# Editing a minibinder against a Fusobacterium EFTu/EF1A C-terminal domain protein

The target was a Fusobacterium protein annotated as containing a translation elongation factor EFTu/EF1A C-terminal domain, and the sequence used may be just one domain of it. The site was a surface of strands and adjoining loops, with a mix of hydrophobic and charged side chains.

Target sequence: MNYRDNKICIYVKIKFFEAKRMTKISFSAGNYRPHLVIKNDSEYLGVQFVDGEDFVFGKEILGIVQPIYTEAVDYSKLIQGAEFFILEGKNLVGEGVVIEKFETELC

Starting binder, 78 residues: NESEKKQDFLALLMKNIFQEGKRLFKENGIDEKDAGYIREKAYFELRGKKEYMDFSEEELRKVVEKRIEELIEEVKSQ

A model of the two together, with the target as the first chain:
């Protein structure tokens, strides 16, 4: 039996605000799981960063995220061009935009 | 099917742009503003090339590498 184990990968262009965190983030470590909130929306979208460019505050960098709670949360609004805030609890740490969303084995 | 093939192609294209770009921008001292410009330009240009959907992974990687190198030279020449 051939199963296709598709994953959802969302490539994002993001910027983390200076003085909102004390430490840099390692995206490839897989331990950074903030919430995204689409601008002018209220739903908290839990995601996990799985890779990205070297972290730097105040500049736009590339990141790759995956939805965490696909069984309970509707991620359909995270499409190309969607703008969002990045939150750690109530702390607004950054913002970004979706470049592209893929559902494939290859991501 | 055709939709699945297209999605696989676009995912592989973006993955190659990320991976080749990361290496080439570091090697050429490309700042993040120019890197962002190059990645976006390469992705949207190459995604429109339907003949690339039939390329092997290595063939696509080489096309991506070449295009990013060309864009790096354009940026450097300005």
């Amino acid at each position: 039996m051939n199963y296709r184990d598709n994953k959802i990968c969302i490539y994002v262009k993001i910027k983390f605000f200076e003085a909102k965190r004390m430490t840099k983030i390692s995206f490839s470590a897989g331990n950074y799981r903030p919430h995204l909130v689409i601008k002018n929306d209220s739903e908290y979208l839990g995601v996990q960063f799985v890779d990205g460019e070297d972290f730097v505050f105040g500049k736009e960098i590339l990141g790759i995220v995956q939805p965490i709670y696909t069984e309970a949360v509707d991620y359909s609004k995270l499409i190309q061009g969607a703008e969002f805030f990045i939150l750690e609890g109530k702390n607004l740490v950054g913002e970004g935009v979706v470049i592209e969303k893929f559902e494939t084995e290859l991501c | 099917n055709e939709s699945e093939k297209k999605q696989d192609f676009l995912a592989l294209l973006m993955k190659n742009i990320f991976q080749e770009g990361k290496r080439l921008f570091k090697e050429n001292g490309i700042d993040e503003k120019d890197a962002g410009y190059i990645r976006e330009k390469a992705y949207f240009e190459l995604r429109g090339k339907k003949e690339y959907m039939d390329f092997s992974e290595e063939e696509l990687r080489k096309v991506v590498e070449k295009r990013i190198e060309e864009l790096i030279e354009e940026v450097k020449s300005q």

Every gain, loss and unchanged result below is a computational estimate, and the structures were likewise computed rather than measured.

In the starting model, binder helix 1 lay across target F102, T104, L106 and I64, while helix 2 formed salt bridges with target K13, E53 and E100. Each variant was made from the best design so far, called the reference, and compared with it.

## G36H

G36H decreased predicted affinity. Binder G36, in helix 2, had no lasting contact with the target. The histidine variant could not be placed reliably, so there were no new contacts to explain the loss.

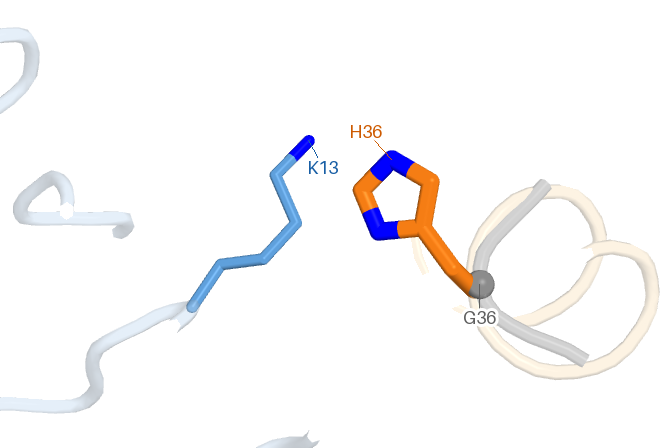
G36H overlaid on the earlier pose near target K13, with the old side chain gray, the new one orange and target residues blue. Throughout, dashed lines are the polar contacts of just the one model drawn; only those that persist from model to model count as bonds in the text.

## D8E

D8E was predicted to bind worse. In helix 1, binder D8 had formed a salt bridge with target R4 and rested against L106. Glutamate keeps the charge but reaches farther, which may have spoiled the fit, although the variant's pose was too uncertain to tell.

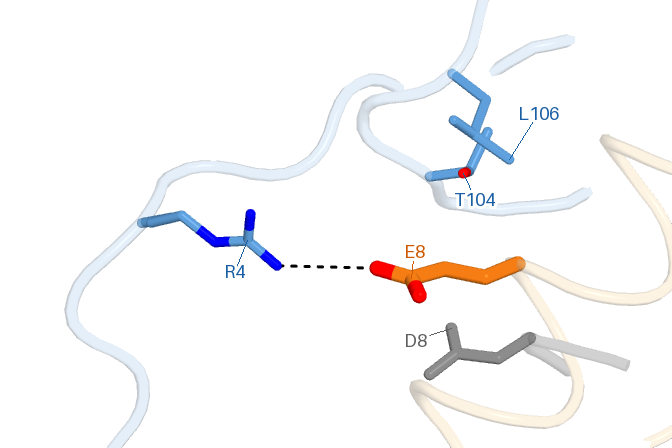
D8E with target R4, T104 and L106.

## Q7Y

Q7Y came out behind in the prediction. Binder Q7, in helix 1, had lain against target E103 and hydrogen-bonded to its backbone. A rigid ring might struggle to reproduce that bond, but no dependable pose emerged.

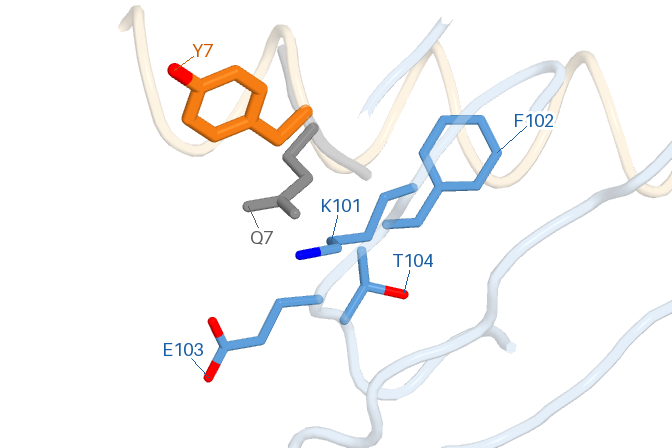
Q7Y overlaid on the earlier pose, beside target K101, F102, E103 and T104.

## Q7L

Q7L was expected to hurt. Leucine's side chain cannot hydrogen-bond to the target E103 backbone as glutamine's did. That was a plausible cost, though the binding mode remained unresolved.

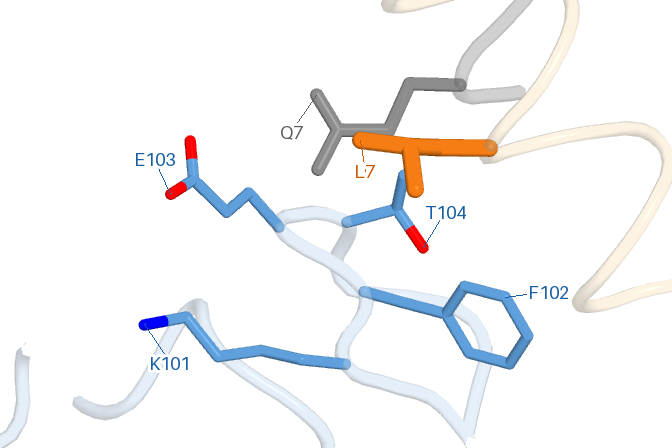
Q7L with target K101, F102, E103 and T104.

## Q7Y and M14Q

Together, Q7Y and M14Q were predicted to destabilize the complex. Binder M14, in helix 1, had sat against target Y11 and F102, an aromatic patch likely to suit methionine better than a polar amide. With no trustworthy pose, and Q7Y already unfavorable alone, the effect of M14Q was unknown.

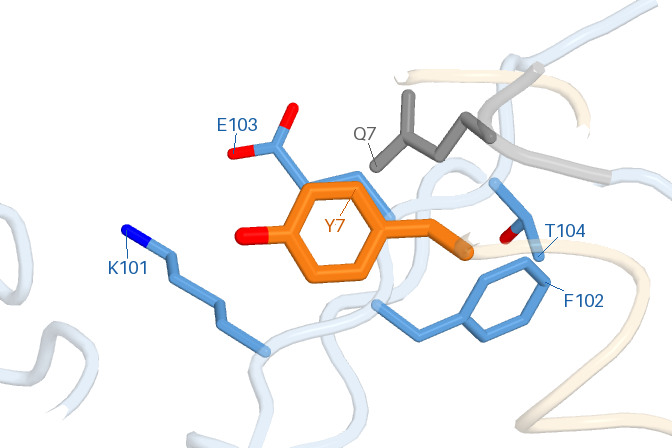
The Q7Y edit of this pair, with target K101, F102, E103 and T104.

## A11Y

A11Y increased predicted affinity. Binder A11, in helix 1, had touched only target F102 and T104. Tyrosine kept those neighbors and reached target C9, L106 and C107, while binder L12 settled against target L106. The large ring probably covered nonpolar surface that a methyl group left open. This variant became the reference.

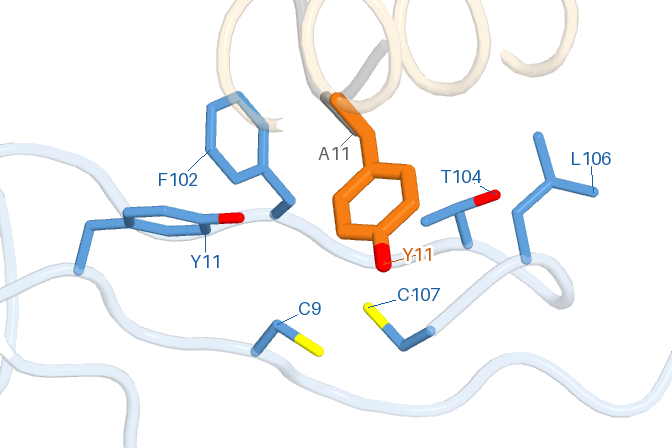
A11Y with target C9, Y11, F102, T104, L106 and C107.

## Q7H and E32D

The variant with Q7H and E32D was predicted to bind worse. Binder H7 kept the bond to the target E103 backbone and leaned on F102 and E103. In helix 2, E32 had grazed target K59 and E60, whereas the shorter aspartate had no regular partner. Elsewhere, binder Y43 lost its packing against target E100, but other packing was gained, so the contacts gave no clear cause.

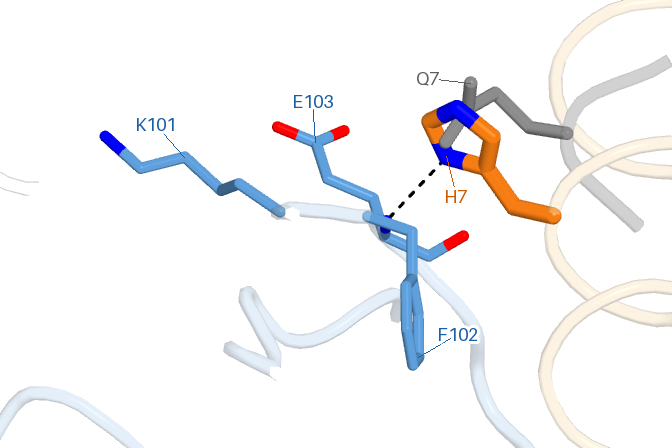
Q7H with target K101, F102 and E103.

## Q7E and M14L

Predicted affinity fell with Q7E and M14L. Binder E7 still bonded to the target E103 backbone and also touched F102, while L14 met target Y11 and F102 as methionine had. A negative charge near target E103 or leucine's branched shape could have been responsible, but the contacts did not show which.

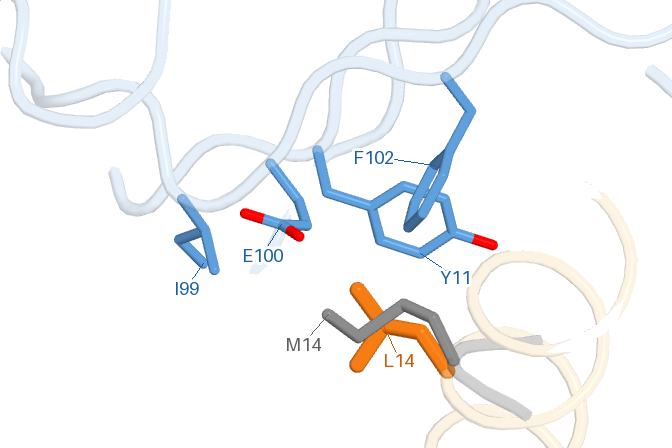
M14L with target Y11, I99, E100 and F102.

## Q7N and G36H

Q7N with G36H came out far ahead in the prediction. Binder N7 held the target E103 backbone with a shorter amide and also lay against that residue. Where glycine had offered no side chain, H36 nestled among target K13, E53, E60, I61 and L62, hydrogen-bonding to E53 and the E60 backbone.

Histidine combines a flat ring with polar nitrogens, which seems apt for such a mixed patch. Yet G36H alone had been unfavorable in the starting design, so any benefit may have depended on binder N7, Y11 or both. Neither edit could be credited separately, and both joined A11Y in the reference.

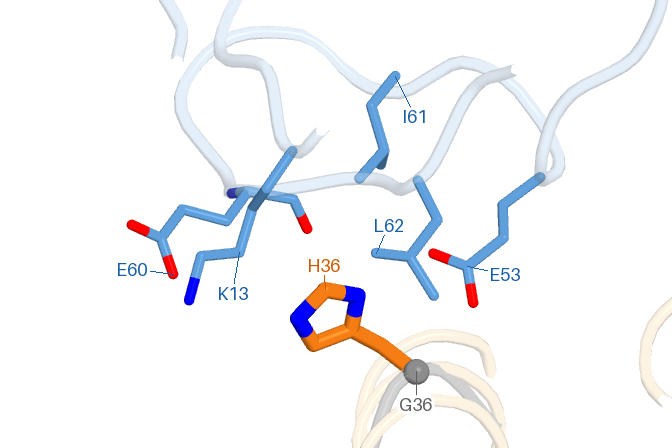
G36H with target K13, E53, E60, I61 and L62, the old binder overlaid on the new pose.

## Y11V and H36K

Y11V and H36K sharply decreased predicted affinity. They removed the binder rings that had covered the patches around target L106 and L62, and the variant had no reliable placement. Valine probably lacked the reach, and lysine may have been repelled by target K13.

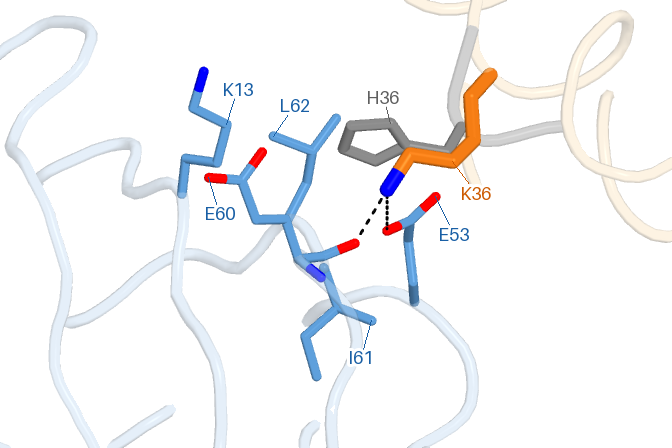
H36K with target K13, E53, E60, I61 and L62.

## N7Q and M14V

N7Q combined with M14V was expected to hurt. Binder Q7 retained the bond to the target E103 backbone, and V14 still touched target Y11, I64 and F102. The unchanged partners left the loss unexplained, though the smaller valine may have filled its space less well.

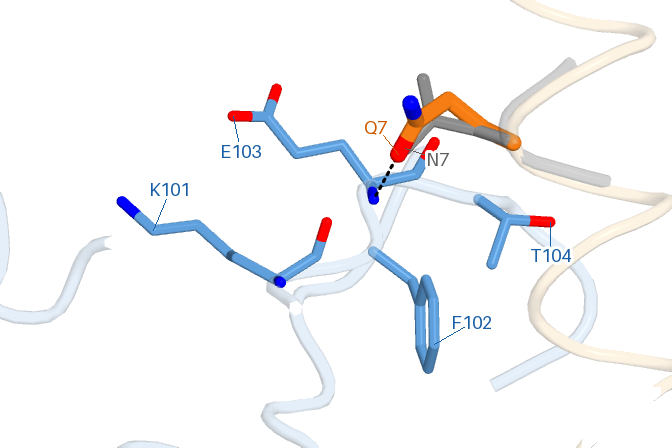
N7Q with target K101, F102, E103 and T104.

## F18L

F18L was predicted to bind far worse. Binder F18, in helix 1, had spanned target Y11, G52, E53, L62 and I64. Leucine kept G52 and I64 and picked up D51, but lost the rest. A new hydrogen bond from binder Q19 to target D51 apparently did not compensate. This single edit suggested that the position needed the breadth of a ring as well as hydrophobicity.

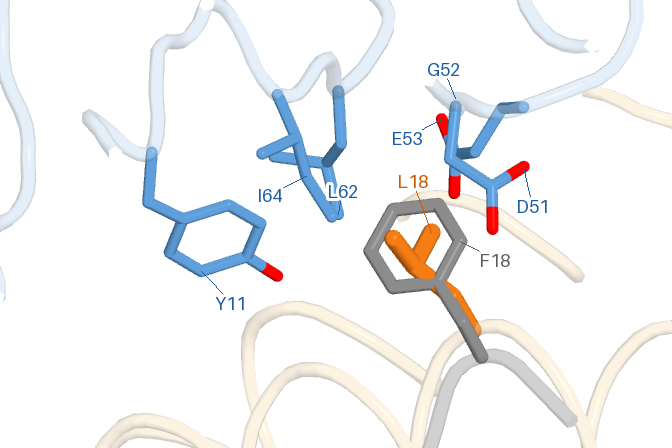
F18L with target Y11, D51, G52, E53, L62 and I64.

## Y11A and H36L

Y11A with H36L was predicted to destabilize the complex greatly. Binder A11 reached only target F102 and T104. L36 still met target K13, E60 and L62, but lost I61 and the hydrogen bonds to E53 and the E60 backbone. Reduced coverage and missing polar bonds could each have contributed.

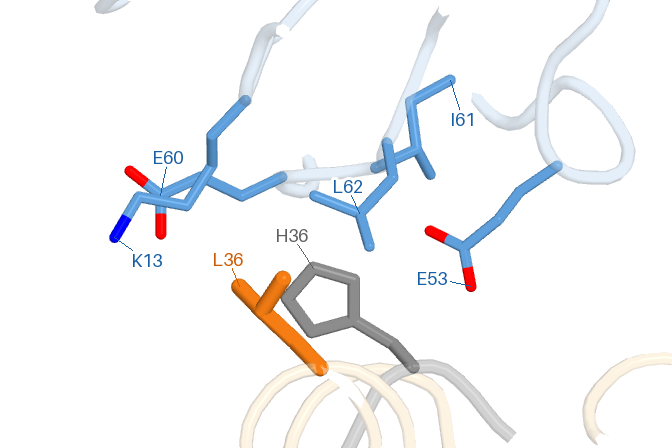
H36L with target K13, E53, E60, I61 and L62.

## L10Y and Y11G

L10Y plus Y11G came out far behind in the prediction. In helix 1, binder L10 had touched target E100 and F102, whereas Y10 touched only F102. G11 merely brushed target T104, L106 and C107, and binder E4 and D8 lost their salt bridges to target R4. A tyrosine one position earlier points in another direction around the helix, so it probably could not replace the missing ring. Glycine may also have loosened the helix.

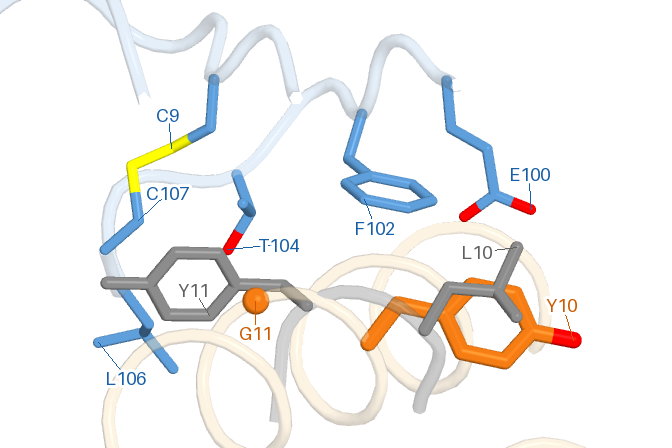
Y11G and L10Y with target C9, E100, F102, T104, L106 and C107.

## Y11A

Y11A alone caused a large decrease in predicted affinity. Alanine stayed on target F102 and T104 but gave up C9, L106 and C107. This isolated the contribution of binder Y11 and supported the idea that its reach mattered. It also meant that the paired variants lacking this tyrosine said little about their other edits.

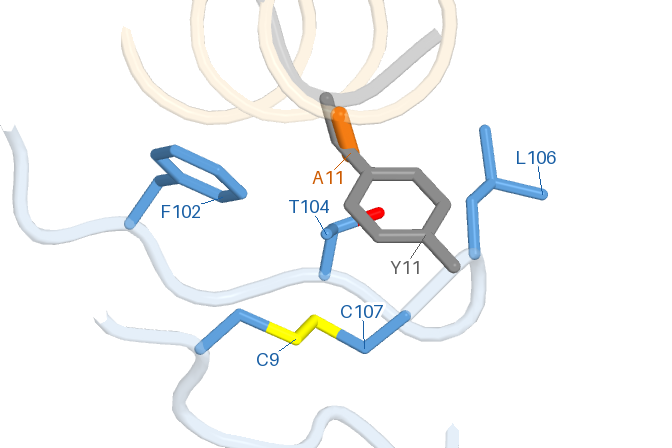
Y11A with target C9, F102, T104, L106 and C107.

## M14E and H36Y

M14E and H36Y together were expected to hurt badly. Glutamate put a charge where binder M14 had met target Y11, I64 and F102, and tyrosine may have been too long to copy histidine's bonds to target E53 and E60. Without a credible pose, both explanations remained guesses.

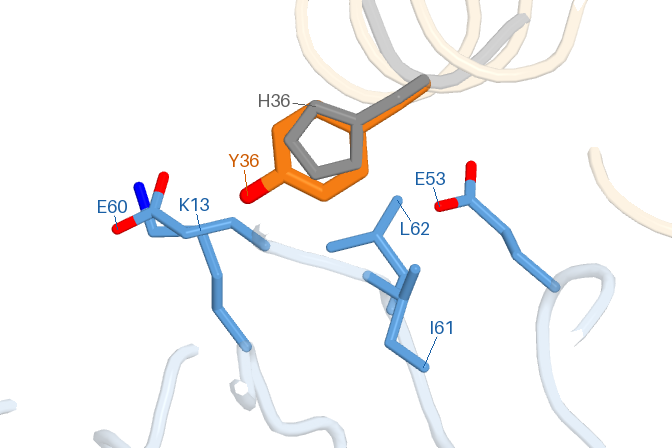
H36Y overlaid on the earlier pose, among target K13, E53, E60, I61 and L62.

## K22N and K33D

K22N with K33D was predicted to bind better. Binder K22, in helix 1, had formed a salt bridge with target D51, and asparagine made no persistent contact. In helix 2, K33 had lacked a partner, whereas D33 paired with target K59. Binder Y43 also regained its packing against target E100.

Reversing a positive charge near a target lysine plausibly outweighed the lost bridge, though neither edit was tested alone. Both were carried into the reference.

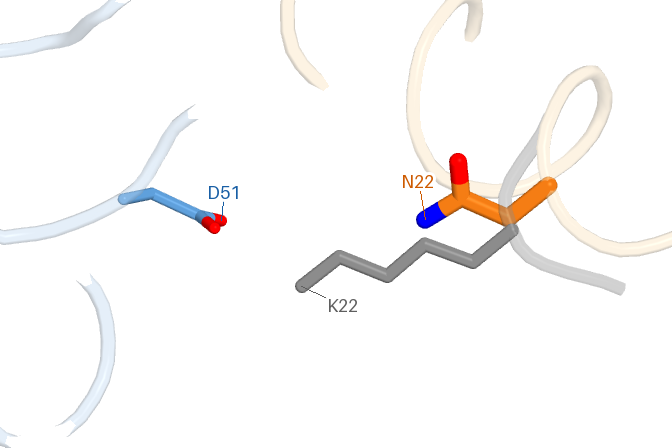
K22N with target D51.

## L12R

L12R left predicted affinity about the same. Arginine lay against target L106 just as binder L12 had, perhaps using the nonpolar stem of its side chain. The reference kept leucine.

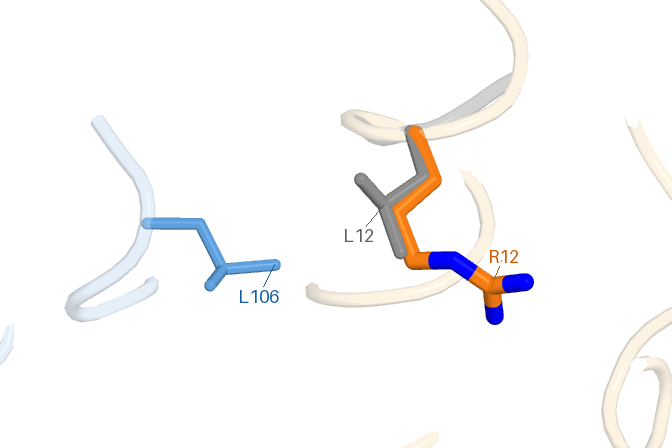
L12R with target L106.

## The final design: Q7N, A11Y, K22N, K33D and G36H

The best design carried these five edits. It was predicted to bind far better than the start, and its interface was modelled with confidence.

Final sequence: NESEKKNDFLYLLMKNIFQEGNRLFKENGIDEDDAHYIREKAYFELRGKKEYMDFSEEELRKVVEKRIEELIEEVKSQ

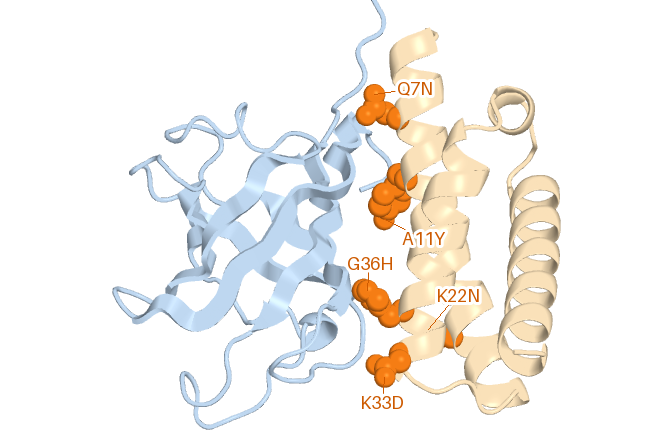
The final complex, with the target pale blue, the binder pale orange and side chains that differ from the start as orange spheres.

## What this target wants from a binder

The predictions most clearly favored two aromatic anchors on binder helix 1: Y11 reaching across target F102, T104, L106 and C107, and F18 covering target Y11, L62 and I64. Between them, methionine remained the choice at binder position 14, although its replacements were only tried in pairs. A small amide at position 7, bonded to the target E103 backbone, and aspartate at position 8, paired with target R4, completed that face.

On helix 2, the predictions favored histidine at position 36, against target E53 and L62, when binder N7 and Y11 were present. They also favored D33 opposite target K59, introduced together with N22. Binder R39, E40 and R47 formed salt bridges with target E53, K13 and E100 in both the starting and final models, but were never edited.

The changes to avoid, according to the predictions, were shrinking either aromatic anchor, lengthening D8, and putting leucine or tyrosine at position 7. Binder position 12 was more forgiving and accepted arginine in place of leucine.